The target was the helix-turn-helix type 11 domain-containing protein from Eubacteriales Family XIII. Incertae Sedis.

Target sequence: MIEELIKKFNLSSREIVLVNMLDNATKEHPVTREDIMRTFSVCDRTGRGMIEDLREKGVRVNGTSKDKGYWLIRTQKELDCFLRDYLSKSNTMRRRAENMKYQGEDRQVNLFELL

Starting antibody Fv, numbered sequentially along each chain: VH: EVQLQQSGPELVQPGASVKISCKTSGYSYSTAYIHWVKQSHGKSLEWIGGIYLNNGSTSYKQSFKDKATLTVDKSSSTAYMELNSLTSEDSAVYYCATQLFAYWGQGTLVTVSA VL: DILLTQSPAILSVSPGERVSFSCRASQSVSDVIHWFQQRINGSPRLLIEYSNELASGIPSRFSGSGSGTDFTLTINSVESEDIADYYCQQLYLYPYTFGSGTKLEIK

Modelled complex:
């Protein structure tokens, strides 16, 4: 229920409006990046940042960058699929960062340097 | 500039249906969600429902689910609302509006004769 | 549904006076209240977003305040062009609802 979500995550006014839009959306009819830009009078970067802020708080927002749309995750299956893809990309970025750090050097690494 | 142009006034008899249009311009309409709002004589505004112009997906206030039908013609960027089984209580001005209600149509007066 | 009650139904003031419009919600709506102006025979015009943010193109004599259940629209110095009906709207939860309205009259 949206009201419970608003209170649980202490959403800001614009986040409340955005979550209501996302709840009304589907994979077939998502809230697009352009929708966010025009609705909130923000640039694309700020609009994507609003989605990132929701995810940072723990709001389950579905959507990839491919066709530029978002909606709410409604089932455990949807969450598992999203997180598998999301974490896979995170792991790839981590692996690339490690490769850049270790090109030709000793692989003993102080974990605090990576944090 | 975003503009919403509605069809003209309707005078209809009880039991009839009416279809109101809302033509949008000046906006990229992959993004357009058009709200419909009823304003009864001299008073309050009441949300009816809304529709995405790009795909026709709808949402309705529960009390209007059996009264109103929202459709879209993508090729003309026009949203429609059909009101069925009209009674005198349906006499009102009907508006279309953009997401968050920043832009409104000029309104369409529907008068159901007694 | 969240009920928005506006009071009074009619405000009558002289040009240059300060006027305030009240909107009360039946439950907390945080600060997700928008305010609209509707002149006779006109469409609603957005004045205030999110309780206190002035919409684009709106004169600075308009302002808003409040959070939770009690909200206020203020016109600092009323002008004759401000003769209109004023509505609050909550966008906290579907269905979005509007207040009953307050009519502003100028003596």
């Amino acid at each position: 229920m949206i009201e419970e979500l608003i209170k649980k995550f202490n959403l800001s006014s614009r986040e409340i409006v955005l979550v209501n839009m996302l709840d009304n959306a589907t994979k077939e009819h998502p809230v697009t990046r352009e929708d966010i830009m025009r609705t909130f009078s923000v640039c694309d970067r700020t609009g994507r940042g609003m989605i990132e802020d929701l995810r940072e708080k723990g709001v389950r927002v579905n959507g990839t960058s491919k066709d530029k749309g978002y909606w709410l995750i409604r089932t455990q299956k949807e969450l598992d699929c999203f997180l598998r893809d999301y974490l896979s990309k995170s792991n790839t970025m981590r692996r690339r960062a490690e490769n850049m750090k270790y090109q030709g050097e000793d692989r003993q690494v102080n974990l605090f340097e990576l944090l | 500039e975003v503009q919403l142009q509605q069809s003209g006034p309707e005078l209809v008899q009880p039991g009839a249906s009416v279809k109101i249009s809302c033509k949008t311009s000046g906006y990229s309409y992959s993004t357009a969600y058009i709200h419909w709002v009823k304003q009864s004589h001299g008073k309050s505004l009441e949300w009816i429902g809304g529709i995405y112009l790009n795909n026709g997906s709808t949402s309705y206030k529960q009390s209007f689910k059996d009264k109103a039908t929202l459709t879209v013609d993508k090729s003309s960027s026009t949203a429609y609302m059909e009101l069925n089984s009209l009674t005198s209580e349906d006499s009102a001005v009907y508006y279309c509006a953009t997401q968050l209600f920043a832009y409104w149509g000029q309104g369409t007066l529907v008068t159901v004769s007694a | 549904d969240i009920l928005l009650t506006q009071s009074p139904a009619i405000l009558s003031v002289s040009p240059g006076e300060r006027v305030s419009f009240s909107c009360r919600a039946s439950q907390s709506v945080s600060d997700v209240i928008h305010w609209f102006q509707q002149r006779i025979n006109g469409s609603p015009r957005l004045l205030i977003e999110y309780s206190n943010e002035l919409a684009s193109g709106i004169p600075s004599r308009f302002s808003g305040s409040g959070s939770g259940t009690d909200f206020t629209l203020t016109i600092n110095s009323v002008e004759s062009e401000d003769i209109a009906d004023y509505y609050c709207q909550q966008l906290y939860l579907y269905p979005y609802t509007f207040g009953s309205g307050t009519k502003l009259e100028i003596k």

All structures and effects on binding described here were computed, not measured.

When heavy-chain S to G at position 57, S to I at 59 and Q to G at 99 were modeled together, the complex was stabilized, giving a new running best. In CDR-H2, G57 replaced packing against target H29 with a backbone hydrogen bond, and I59 packed against target N24, which serine had only grazed. Heavy-chain N55 gained a backbone hydrogen bond to H29, while light-chain Y50 lost its packing on target V17. Position 99, in CDR-H3, made only marginal contacts before and after. No single substitution could be credited.

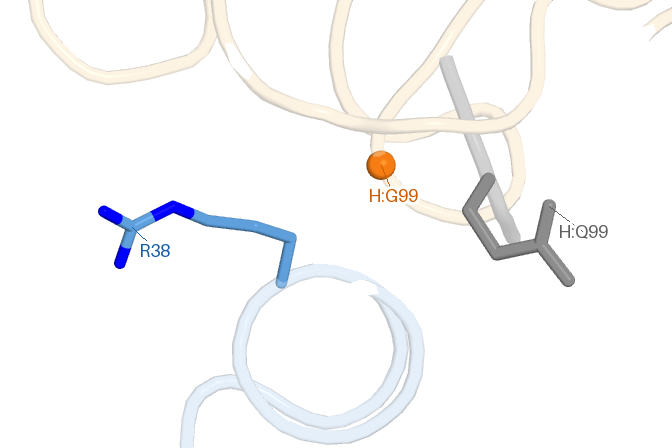
Heavy-chain Q to G at position 99 near target R38, with the old binder overlaid on the new pose (old side chain gray, new orange, target residues blue). Throughout, dashed lines are the polar contacts of just the one model drawn; the text counts only contacts that most of the models share.

Light-chain E to L at position 53 was evaluated next, and was predicted to bind far more weakly than the running best. The CDR-L2 glutamate had formed a salt bridge with target R14, whereas leucine made no stable contact. Light-chain Y50 regained its packing on V17, apparently too little to offset the lost charge pair.

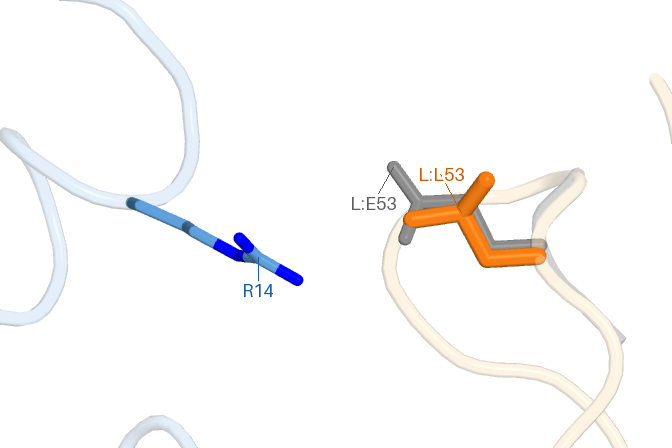
Light-chain E to L at position 53, with target R14.

The next trial combined heavy-chain N to S at position 55, heavy-chain I to E at 59 and light-chain Y to T at 94, which greatly worsened predicted binding. S55 retained the contacts with target H29, and E59 still lay against target N24, but heavy-chain G57 lost its hydrogen bond. In CDR-L3, the smaller T94 scarcely reached target N20, where tyrosine had packed. That lost packing, or the new charge at 59, may have been responsible.

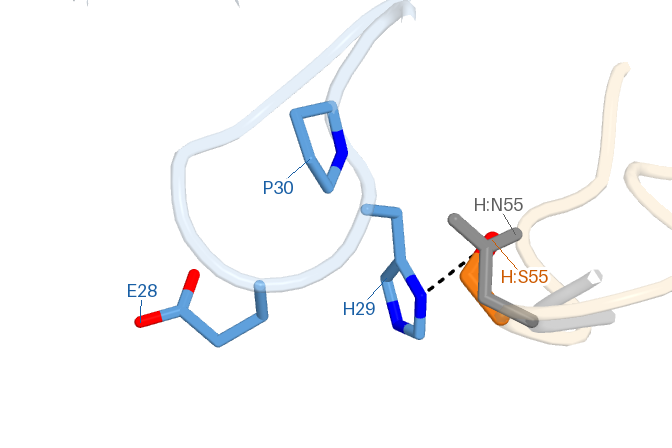
Heavy-chain N to S at position 55, with target E28, H29 and P30.

Introduced alone, heavy-chain N to S at position 55 was an improvement for predicted binding and became the running best. Serine kept the backbone hydrogen bond and packing with target H29 but lost a second hydrogen bond, so the contacts did not explain the gain. The result suggested that the preceding setback arose from the substitutions at 59 or 94, or from the combination.

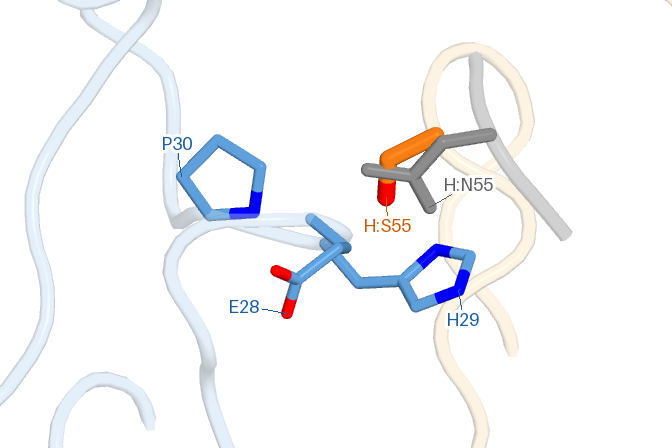
Heavy-chain N to S at position 55 alone, with target E28, H29 and P30.

When light-chain V to P at position 32 was modeled, the complex was essentially unaffected, and valine was retained. Both compact, nonpolar residues packed from CDR-L1 against S13 and I16 on a target helix. A new hydrogen bond from light-chain Y92 to target E3 brought no evident benefit.

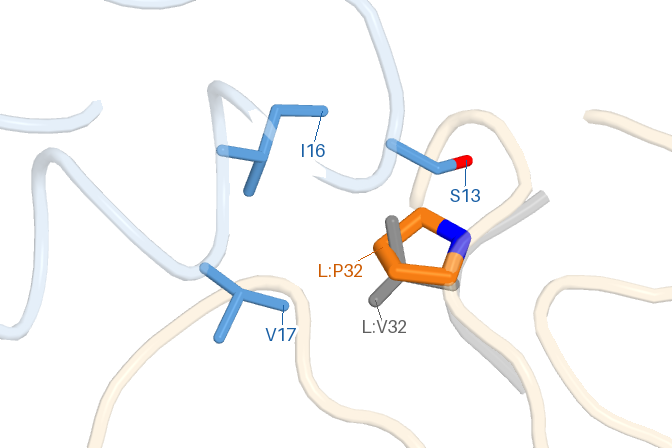
Light-chain V to P at position 32, with target S13, I16 and V17.

A binder with heavy-chain Y to D at position 29 and light-chain L to F at 91 was predicted to bind much more weakly than the running best. Position 29, in CDR-H1, only brushed target R38 in either form. F91, in CDR-L3, packed against target V17, which leucine had hardly reached. Light-chain Y94 gained packing on target N24, while heavy-chain T58 lost a backbone hydrogen bond to it. These changes did not readily account for so large a loss.

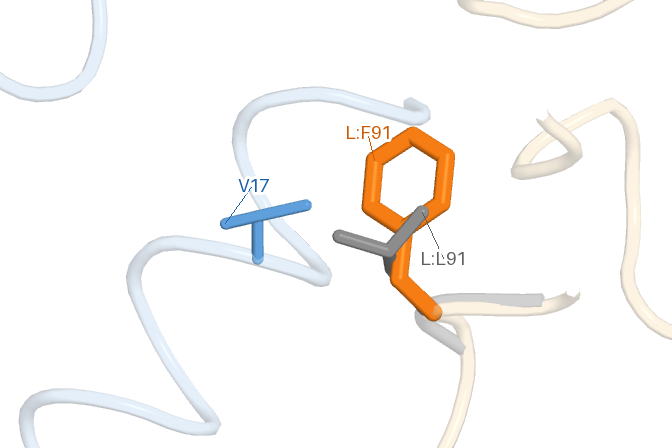
Light-chain L to F at position 91, with target V17.

Heavy-chain S to D at position 28 left predicted binding about the same and was not kept. The CDR-H1 serine had hydrogen-bonded to target R38, whereas aspartate, despite its complementary charge, made no lasting contact. That bond therefore seemed dispensable.

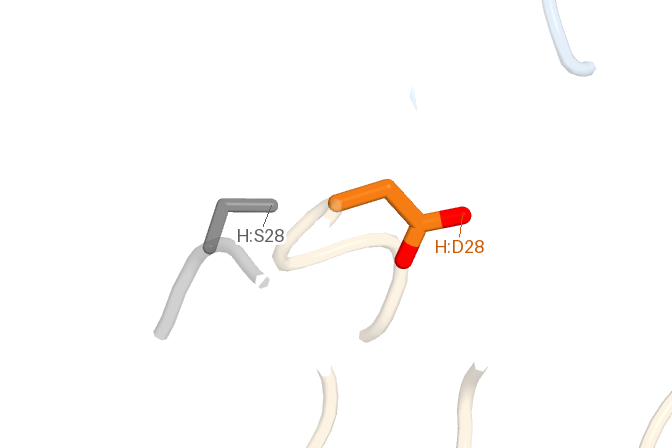
Heavy-chain S to D at position 28, with the old binder overlaid on the new pose and no target residue near enough to be drawn.

Introduced together, heavy-chain Y to V at position 52, light-chain S to A at 30 and light-chain Y to D at 94 were a major setback for predicted binding. Y52, in CDR-H2, had packed against target V31 and D35, and Y94 against target N20, while S30 had only grazed target I16. The variant could not be placed reliably on the target, so its contacts were unknown. Removing two aromatic packing surfaces was a plausible cause.

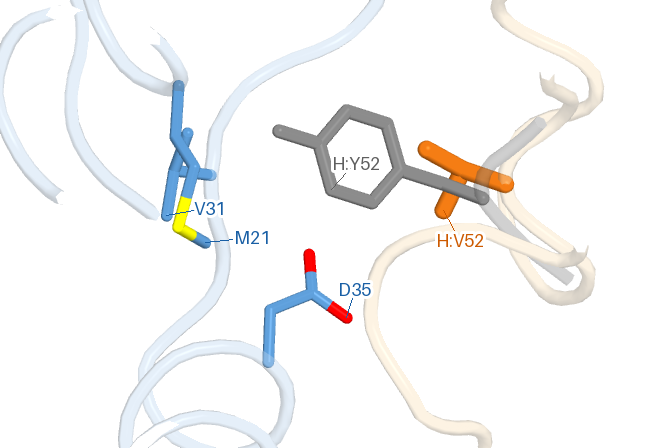
Heavy-chain Y to V at position 52, with target M21, V31 and D35.

When light-chain E to R at position 53 was modeled, the complex was strongly destabilized. The salt bridge gave way to a positive charge close to target R14. Together with the leucine result, this suggested that the position needed a negative charge, and that avoiding repulsion was not enough.

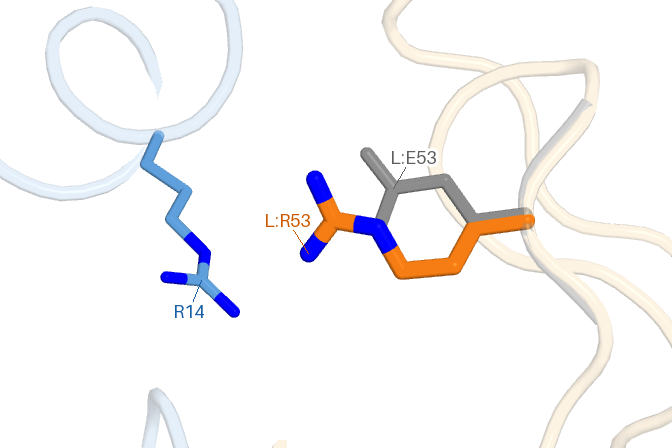
Light-chain E to R at position 53, with target R14.

Heavy-chain S to H at position 55 was evaluated with light-chain D to Y at 31. This binder was predicted to bind more strongly than the running best, and replaced it. H55 still packed against target H29 but exchanged the backbone hydrogen bond there for a bond to the backbone of target P30. Heavy-chain Y33 gained packing on target M21, while heavy-chain G57 and T58 lost their backbone hydrogen bonds. Position 31, in CDR-L1, remained at the fringe of target S13. The contacts changed more around histidine, but its contribution was not isolated.

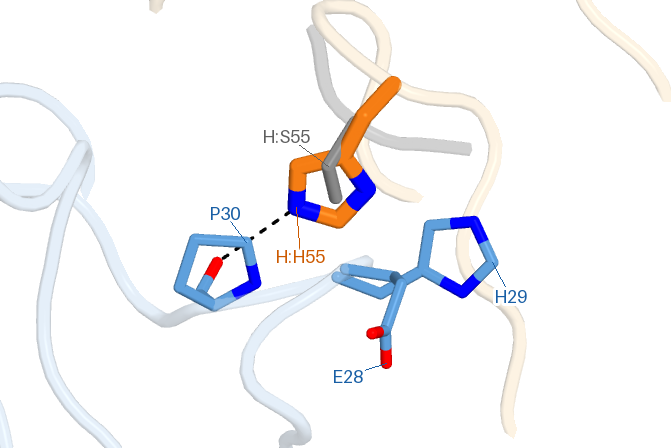
Heavy-chain S to H at position 55, with target E28, H29 and P30.

The next trial combined heavy-chain N to S at position 54, H to S at 55 and G to R at 99, which sharply worsened predicted binding. S54 gained a hydrogen bond to target D35, and S55 traded the P30 bond for its earlier one to target H29. Unlike glycine, R99 packed against target R38 and T39 and hydrogen-bonded to target S41. Heavy-chain Y33 lost its packing on M21. The added contacts may have been outweighed by these losses or by placing a bulky cation beside R38.

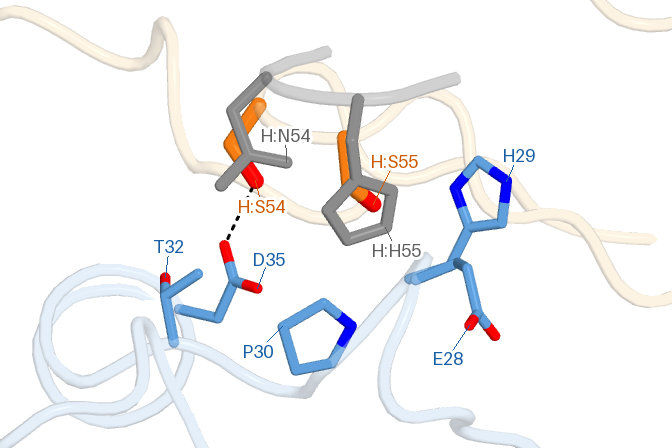
Heavy-chain H to S at position 55 and N to S at 54, with target H29, P30, T32 and D35.

Introduced into the running best, light-chain Y to R at position 92 was a severe setback for predicted binding. This CDR-L3 tyrosine had packed against target E3, I6 and I16, with a backbone hydrogen bond to N20. No dependable pose emerged with arginine, whose flexible, charged side chain probably could not replace the ring against the two isoleucines.

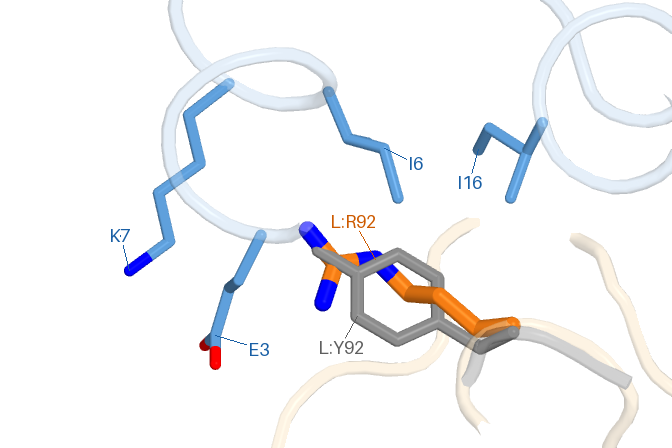
Light-chain Y to R at position 92, with target E3, I6, K7 and I16.

When heavy-chain L to E at position 100 and light-chain S to A at 30 were modeled, the complex was greatly destabilized. L100, in CDR-H3, had packed against target V17 and T39; glutamate kept T39 but exchanged V17 for F40. Position 30 stayed marginal to target I16, and heavy-chain N54 gained a hydrogen bond to target D35. A charge on this largely nonpolar patch was the likelier cause, although it was not tested alone.

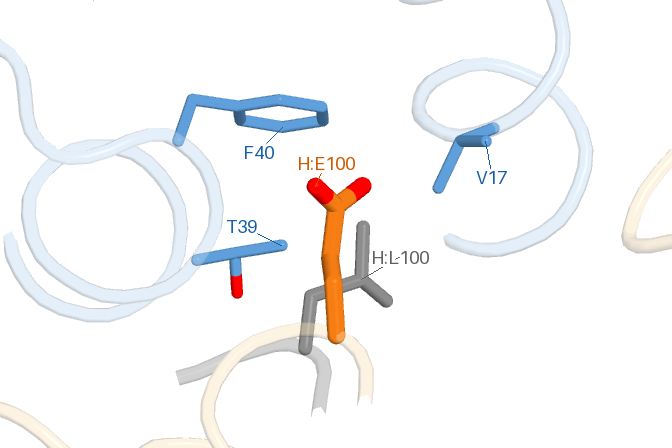
Heavy-chain L to E at position 100, with target V17, T39 and F40.

A binder with heavy-chain T to K at position 31, G to V at 99 and L to E at 100 was predicted to bind far more weakly than the running best. T31, in CDR-H1, had packed against target E34, and G99 had lain at the edge of target R38 and T39. The new pose was too uncertain to assign contacts. The outcome again fitted a need for the nonpolar packing of L100, though either accompanying substitution could have contributed.

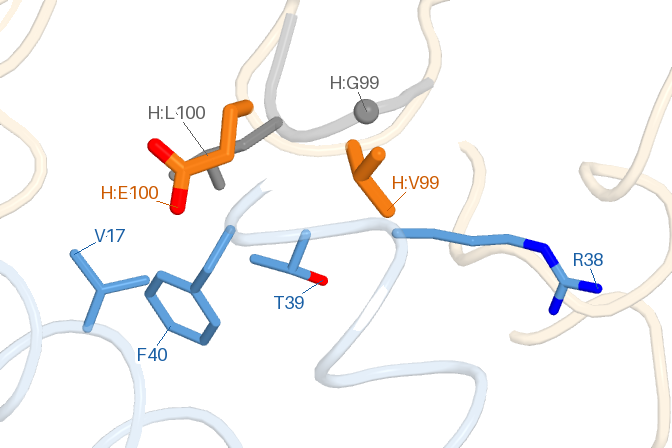
Heavy-chain L to E at position 100 and G to V at 99, with target V17, R38, T39 and F40.

Heavy-chain H to N at position 55, paired with G to H at 57, greatly worsened predicted binding. N55 made only glancing contact with target H29 and P30, while H57 packed against H29 and hydrogen-bonded to the backbone of target N24. Heavy-chain Y33 lost its packing on M21. Because asparagine had engaged H29 well alongside G57 earlier, the larger residue at 57 may have displaced it.

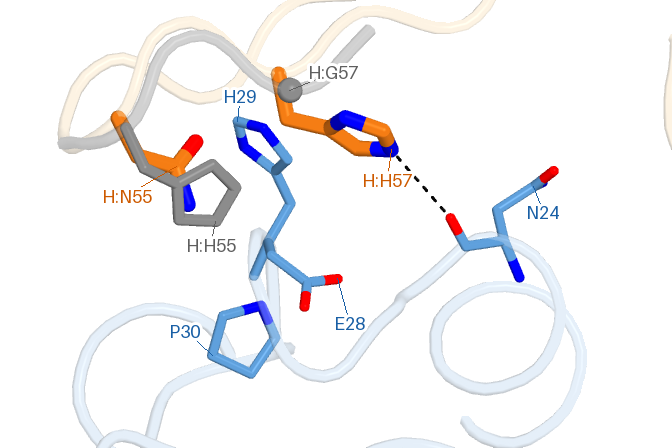
Heavy-chain H to N at position 55 and G to H at 57, with target N24, H29 and P30.

The best design overall carried heavy-chain H55, G57, I59 and G99 and light-chain Y31. It was predicted to bind far better than the starting design, with a confidently modeled interface.

Final sequence: VH: EVQLQQSGPELVQPGASVKISCKTSGYSYSTAYIHWVKQSHGKSLEWIGGIYLNHGGTIYKQSFKDKATLTVDKSSSTAYMELNSLTSEDSAVYYCATGLFAYWGQGTLVTVSA VL: DILLTQSPAILSVSPGERVSFSCRASQSVSYVIHWFQQRINGSPRLLIEYSNELASGIPSRFSGSGSGTDFTLTINSVESEDIADYYCQQLYLYPYTFGSGTKLEIK

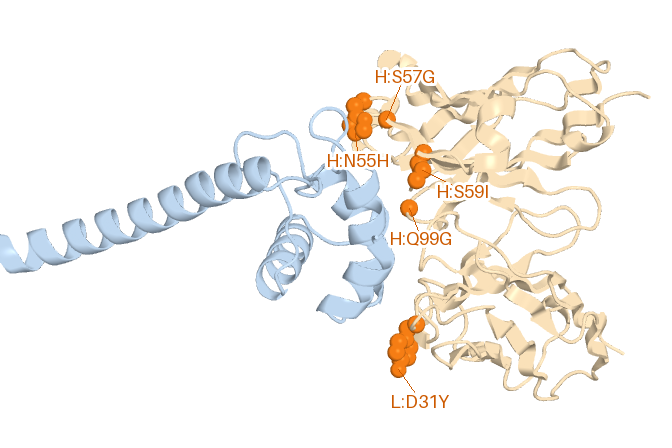
The final complex, with the target pale blue, the binder pale orange and side chains differing from the start as orange spheres.

The predictions most clearly favored an acidic residue at light-chain 53, opposite target R14, and an aromatic ring at light-chain 92, against target I6 and I16. Light-chain 32 accepted either valine or proline against target S13 and I16. On the less direct evidence of combined substitutions, they favored nonpolar leucine at heavy-chain 100 against target V17 and T39, and tyrosines at heavy-chain 52 and light-chain 94 against target D35 and N20, respectively. Around target N24, H29 and P30, the preferred heavy-chain arrangement was histidine at 55, glycine at 57 and isoleucine at 59, with glycine also at 99 near target R38. The predictions argued against removing or reversing the charge opposite R14, putting charges on nonpolar patches and, more tentatively, enlarging heavy-chain 57 or 99. Extra hydrogen bonds alone were a poor guide to predicted binding.